# Tuning a minibinder against a BlaI/MecI/CopY family regulator

The target is a BlaI/MecI/CopY family transcriptional regulator from Enterococcus sp. HY326.

Target sequence: MDRLTKRERQILEVFWRTNQPLSIADVIEQDPDLNKNTVAAVVKKLFVNNLLEIGGIGYNKTALTRQYLPTISEEQFIAQEMSQDSLSKLVTNFIDTTKDMESLNELEKQILERKKLIKKDRN

Starting binder: DEEEERREQFFELLELFYRFAKAAIRIAEARGASEEDLRELLEEVDDGFDEVFEAVEENPDLDAEELLKVIEKAARRITKVLRRILKRNQ

Folding the sequences together gives this model.
């Protein structure tokens, strides 16, 4: 799962904050500084990466429009990011500070065990 | 009036397409489509919605029969992608 840019995160946060189906026009109403073409491109990227889903058909005034909902909660997304960042920091700090082979072998075992769990979940 | 009635007709047709697309995605997920296969389907769904909504937005004289033809064309492309995914995941 690729990390989101700052702008992509900003737009996804609008969907989490509002907690109802939103169109691209609705997103711009929430953050008027956002450019329509930018929002459209980001929403497309979020949709094809399954971070947004179509949530229905609605109206923006009298115009029919598609509406979106997030596929995961903000809490789930943050937990995924924090777990990856925390693991990366722990591994980096451990490698930088350890000078003996027994400590490195134990870390290698822990990495291998976590890789097995990740592979099993993806299957 | 006639404009409001046309708008309600269009809403019903767009809702049908939405339910069709949602069903296609659910079928792919239930049949174990890979992350890459699901992305391929979602790209086709997104293209289909773009085409359908562009027709509505850019053609003030569009009628319901013409809209349904656009929807049918988009739905056929989505179905073709879904069938390909299901064959790969047998």
């Amino acid at each position: 799962m690729d990390r989101l840019t700052k702008r992509e995160r900003q737009i996804l946060e609008v969907f989490w904050r509002t907690n109802q189906p939103l169109s691209i026009a609705d997103v711009i109403e929430q953050d008027p500084d956002l450019n329509k073409n930018t929002v459209a491109a980001v929403v497309k990227k979020l949709f094809v990466n399954n971070l947004l889903e179509i949530g229905g058909i609605g109206y923006n005034k009298t115009a029919l429009t598609r509406q979106y909902l997030p596929t995961i909660s903000e809490e789930q997304f943050i937990a995924q990011e924090m777990s990856q960042d925390s693991l990366s920091k722990l591994v980096t700090n451990f490698i930088d500070t350890t000078k003996d082979m027994e400590s490195l072998n134990e870390l290698e075992k822990q990495i291998l065990e976590r890789k097995k769990l990740i592979k099993k979940d993806r299957n | 009036d006639e404009e409001e009635e046309r708008r309600e007709q269009f809403f019903e047709l767009l809702e049908l397409f939405y339910r069709f697309a949602k069903a296609a995605i659910r079928i792919a997920e239930a049949r174990g489509a890979s992350e890459e296969d699901l992305r391929e389907l979602l790209e086709e769904v997104d293209d289909g919605f773009d085409e359908v909504f562009e027709a509505v937005e850019e053609n003030p004289d569009l009628d319901a029969e013409e809209l349904l033809k656009v929807i049918e064309k988009a739905a056929r492309r989505i179905t073709k992608v879904l069938r390909r995914i299901l064959k790969r995941n047998q």

All structures and effects on binding described here are computed rather than measured.

## Round 1: D46->V

In the binder's second helix, D46 forms salt bridges with target K44 and R66 and rests against F47. With D46->V, the design is expected to be a much weaker binder than the starting design, our initial reference. No reliable complex emerges. Valine removes the charge, and its branched shape may fit this helical site poorly.

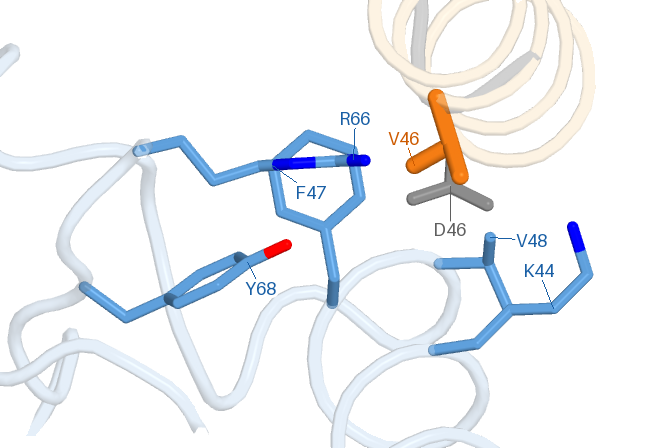
D46->V, overlaid on the reference pose near target K44, F47 and R66, with the old side chain gray, the new one orange and target residues blue. Each close-up shows one of several predicted models, with close polar atoms joined by dashes; the text goes by what most predictions agree on, which may be fewer bonds.

## Round 2: D50->E

One turn along, binder D50 pairs with target R66. D50->E is computed to be strongly unfavorable, and the binding mode becomes uncertain. Since the charge is preserved, the extra length probably misplaces the carboxylate.

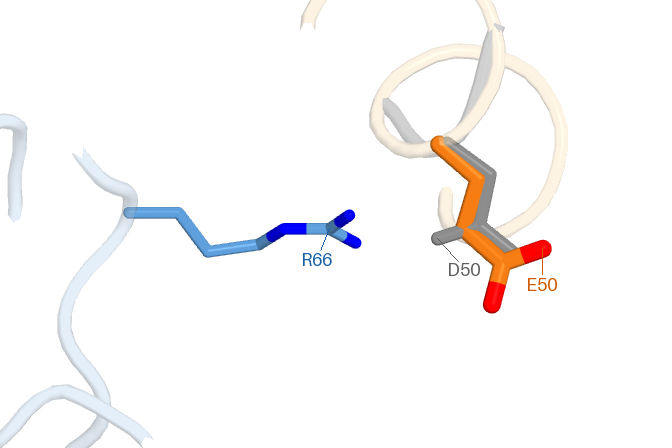
D50->E, overlaid on the reference pose beside target R66.

## Round 3: E15->V + L42->Q

Binder E15, in the first helix, grazes target I57, while L42, in the second, lies against target F47, V48 and N50. E15->V + L42->Q is expected to give a much weaker binder. No dependable pose is found. Polar glutamine may suit the largely hydrophobic patch poorly, although either mutation could be responsible.

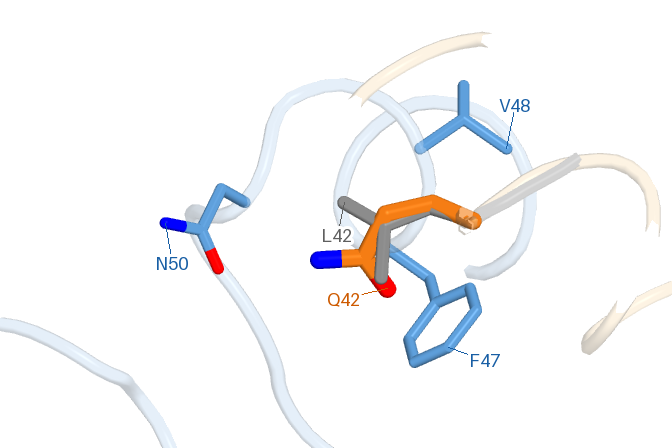
L42->Q, overlaid on the reference pose near target F47, V48 and N50.

## Round 4: E29->W + D50->W

In the first helix, binder E29 only brushes target N50, whereas D50 holds its salt bridge to target R66. Together, E29->W + D50->W are computed to be highly unfavorable. The placement of the binder is unresolved; lost charge pairing and added bulk are both plausible causes.

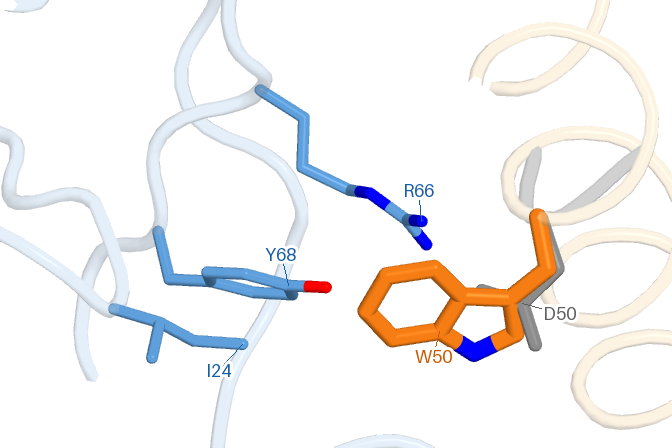
D50->W, overlaid on the reference pose near target I24, R66 and Y68.

## Round 5: R39->I

Binder R39, early in the second helix, hydrogen bonds to target N49. The R39->I variant is expected to be a far weaker binder and has no trustworthy pose. Isoleucine's side chain cannot make that bond, which may explain the loss.

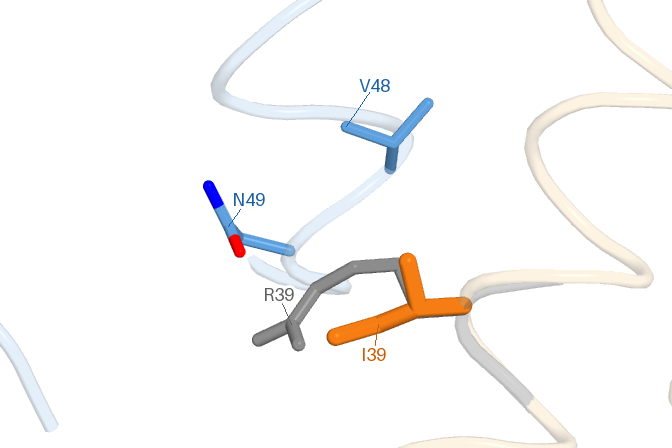
R39->I, overlaid on the reference pose beside target V48 and N49.

## Round 6: V45->Y

Binder V45 sits against target F47. V45->Y is computed to be unfavorable. The complex is too uncertain to assign contacts, but a large ring may crowd a space suited to valine.

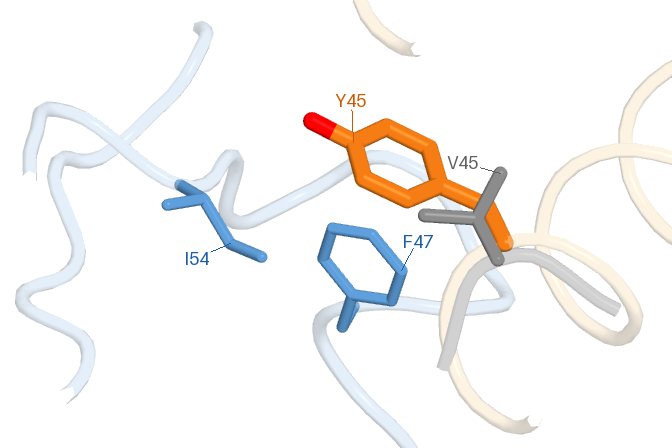
V45->Y beside target F47 and I54.

## Round 7: Y18->E + F49->L

Binder Y18 reaches from the first helix across target strand residues I54 to I57, and F49, in the second helix, contacts target I54 and R66. Y18->E + F49->L is expected to yield a much weaker binder. No convincing pose remains. Placing a charge on a nonpolar surface and shrinking its neighbor could each contribute.

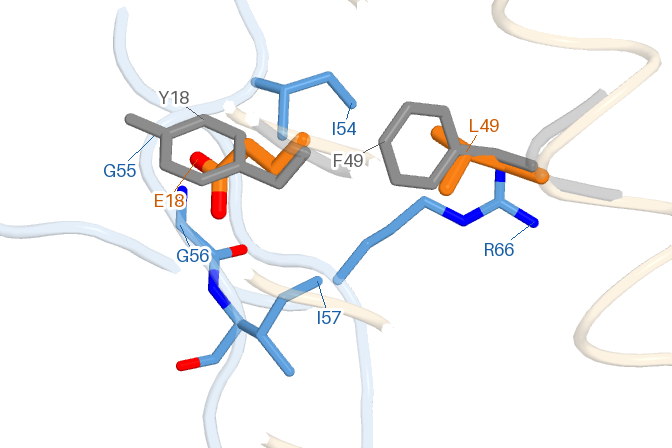
Y18->E + F49->L, overlaid on the reference pose near target I54, G55, G56, I57 and R66.

## Round 8: F53->S

From the second helix, binder F53 nestles among target I57, L64, T65 and R66. F53->S is computed to be strongly unfavorable, with no well-defined complex. Small, polar serine presumably leaves the ring's space unfilled.

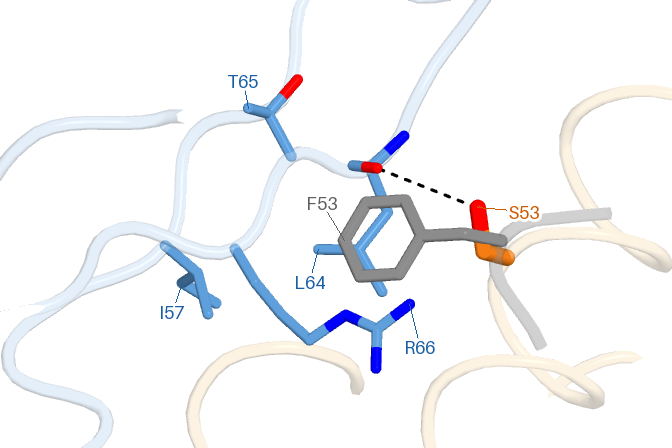
F53->S near target I57, L64, T65 and R66.

## Round 9: F11->P + D46->A

Binder F11, in the first helix, contacts target I57, Y59 and L64, while D46 pairs with target K44 and R66. F11->P + D46->A is computed to be roughly neutral, so the reference stays.

P11 retains only target L64, and binder R7 loses target Y59. A46 lies against target K44 and F47, and binder D50 gains a salt bridge to K44, perhaps compensating for the missing aspartate. The contacts do not explain why proline, usually disruptive in helices, is tolerated.

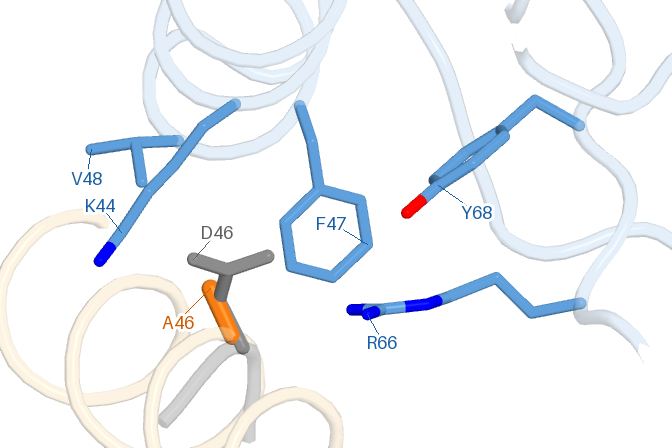
D46->A near target K44, F47 and R66.

## Round 10: F11->Y

F11->Y adds a hydroxyl to the binder ring that touches target I57, Y59 and L64. The variant is expected to be a stronger binder and becomes the reference. Y11 keeps I57 and L64, loses Y59 and shows no new hydrogen bond, so its contacts leave the gain unexplained.

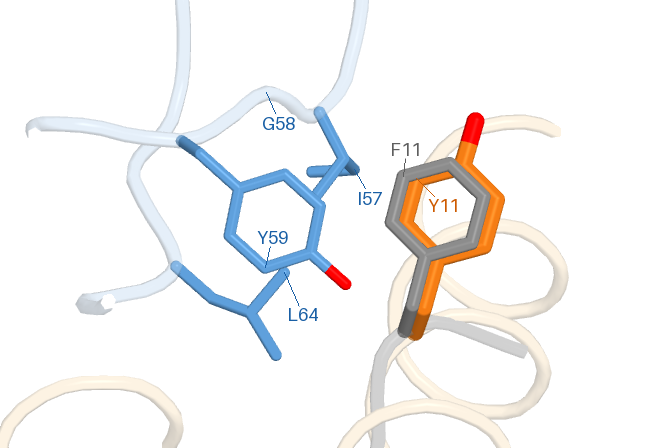
F11->Y near target I57, G58, Y59 and L64.

## Round 11: D46->S

Binder D46 still pairs with target K44 and R66 and touches F47. D46->S is computed to be unfavorable and is set aside. Serine keeps only the F47 contact. The missing salt bridges probably cost something here, although round 9 suggests that other changes can offset their loss.

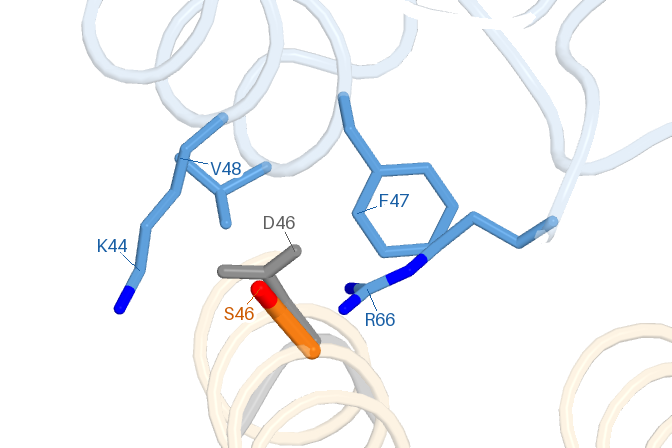
D46->S near target K44, F47 and R66.

## Round 12: T79->R

Binder T79, in the third helix, has no consistent contact with the target. With T79->R, the design is expected to be a stronger binder, and the mutation is carried forward alongside Y11.

R79 hydrogen bonds to the backbone of target L104 and forms a salt bridge with target E108. Binder L16 and F20 also gain contact with target L107, and binder A23 with target D100. Arginine's reach and charge seem to recruit a second surface, near the target's C-terminus.

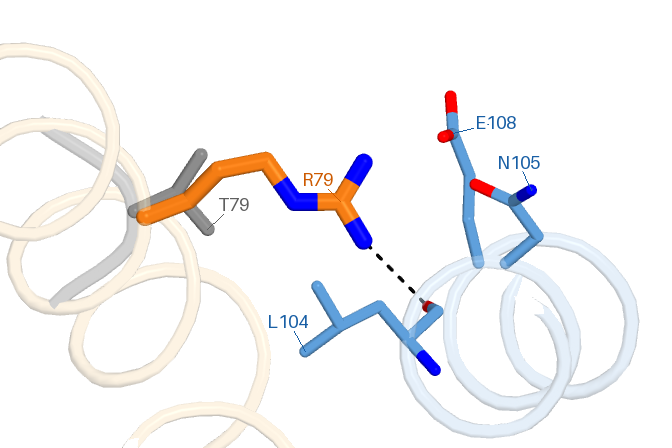
T79->R near target L104, N105 and E108, with the previous binder overlaid on the new pose.

## Round 13: L42->R + F49->V

Binder L42 covers target F47, V48 and N50, and F49 touches target I54 and R66. L42->R + F49->V is computed to be unfavorable.

R42 keeps leucine's partners, but V49 no longer reaches I54. Binder K22 picks up that residue and R39 gains target V48, while binder Y18, E43 and D46 lose target G55, V48 and R66, respectively. Packing may be looser, though the two mutations cannot be separated.

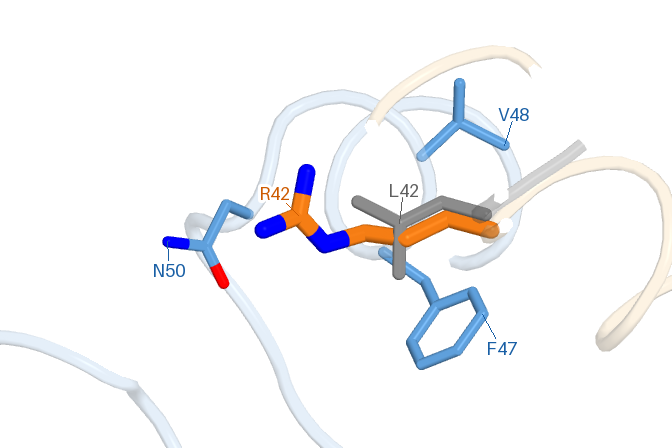
L42->R against target F47, V48 and N50.

## Round 14: E35->K + D50->E

At the start of the second helix, binder E35 skims target S86, while D50 now pairs with both target K44 and R66. E35->K + D50->E is expected to produce a weaker binder.

K35 merely brushes target M1, and E50 makes only glancing contact with K44 and R66. The lost salt bridges fit the geometric explanation from round 2, though K35 may also contribute.

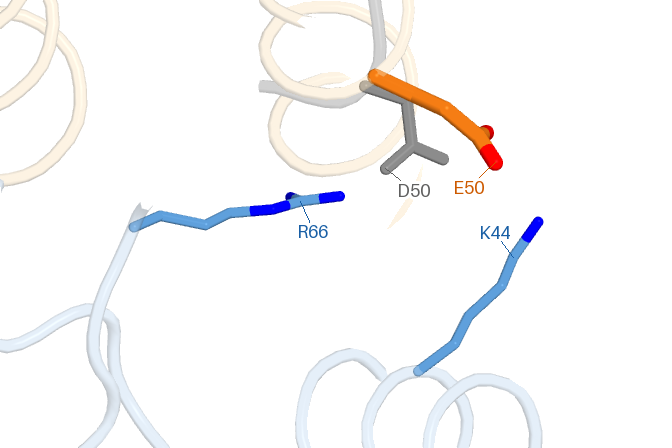
D50->E beside target K44 and R66.

## Round 15: F17->Q

Binder F17, in the first helix, makes no lasting target contact. F17->Q is computed to be unfavorable. Q17 also stays clear of the target, but the pose moves: binder L16 loses target L107 and Q110, and Y18 loses target I57. The phenylalanine may support the binder's own fold, positioning its neighbors.

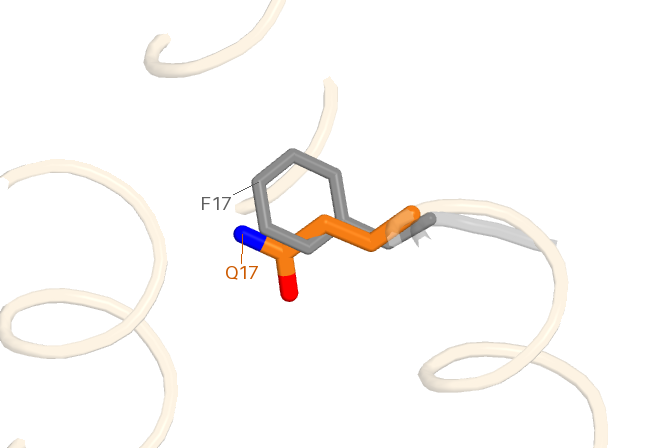
F17->Q, with no target residue close enough to draw.

## Round 16: F20->I + D63->Y

Binder F20, in the first helix, leans on target L104 and L107, while loop residue D63 hardly touches target R122. F20->I + D63->Y is expected to give a far weaker binder.

Neither new residue engages the target steadily. The binder shifts, its R7 leaving target L64 and its L16 leaving target L107 and Q110. Losing the ring against the leucines is a plausible cause, but a role for Y63 cannot be excluded.

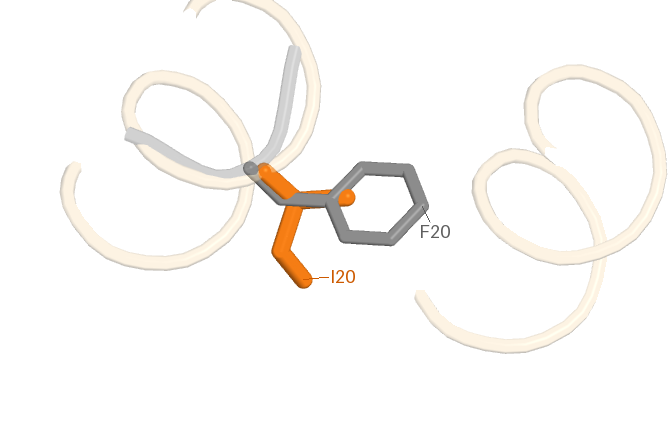
F20->I, with the previous binder overlaid on the new pose and no target residue close enough to draw.

## Round 17: Y18->L + D46->S

Binder Y18 spans target I54 to I57, and D46 contacts target K44, F47 and R66. Y18->L + D46->S is computed to be favorable, and both mutations enter the reference.

L18 keeps target I54, G56 and I57, while S46 keeps only F47. Binder E15 now packs against target I57, R39 against V48, and E35 hydrogen bonds to the backbone of target M1. The smaller side chains may let the helices settle closer. D46->S alone was computed to be unfavorable in an earlier background, but Y18->L is never tested alone, so the gain belongs to the pair.

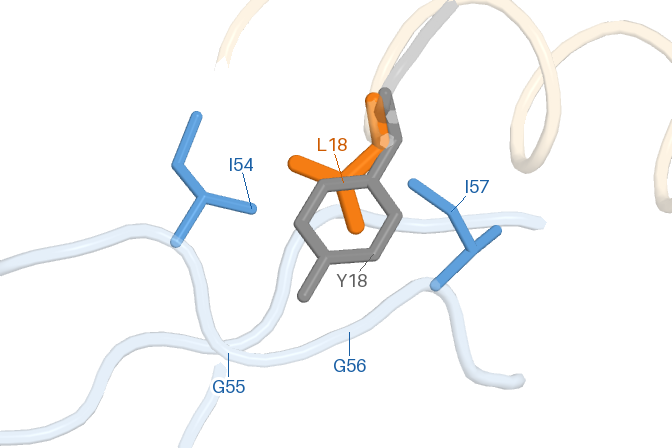
Y18->L against target I54, G55, G56 and I57.

## The resulting design

The best design carries F11->Y + Y18->L + D46->S + T79->R. It has a confidently modelled interface and is expected to be a much stronger binder than the starting design.

Final binder: DEEEERREQFYELLELFLRFAKAAIRIAEARGASEEDLRELLEEVSDGFDEVFEAVEENPDLDAEELLKVIEKAARRIRKVLRRILKRNQ

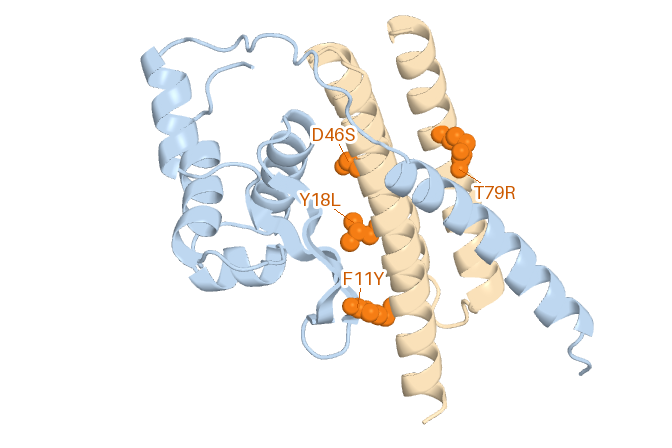
The final complex, with the target pale blue, the binder pale orange and the mutated side chains as orange spheres.

## What the target wants

The predictions favor hydrophobic coverage of the target's strands around I54, I57 and L64, supplied by binder Y11, L14, L18, F49 and F53. Around target F47 and V48, they favor retaining binder L42 and a compact V45. Nearby, binder D50 suits target K44 and R66, and R39 supplies a hydrogen bond to target N49. Position 46 depends on context: serine or alanine is tolerated in certain combinations, whereas valine alone fares badly.

On the target's C-terminal helices, the modelled interface uses binder F20, A23 and I27 against L104 and its neighbors, with binder R26 and E72 pairing with target D100 and K115. Arginine is favored at binder position 79, although its direct contacts are not among those seen in the final model.

The predictions argue against lengthening binder D50, enlarging V45, replacing R39 with isoleucine, or making F53 or the apparently structural F17 polar. More tentatively, since the evidence comes from paired mutations, they disfavor a negative charge at 18, polar residues at 42 and smaller side chains at 20 and 49.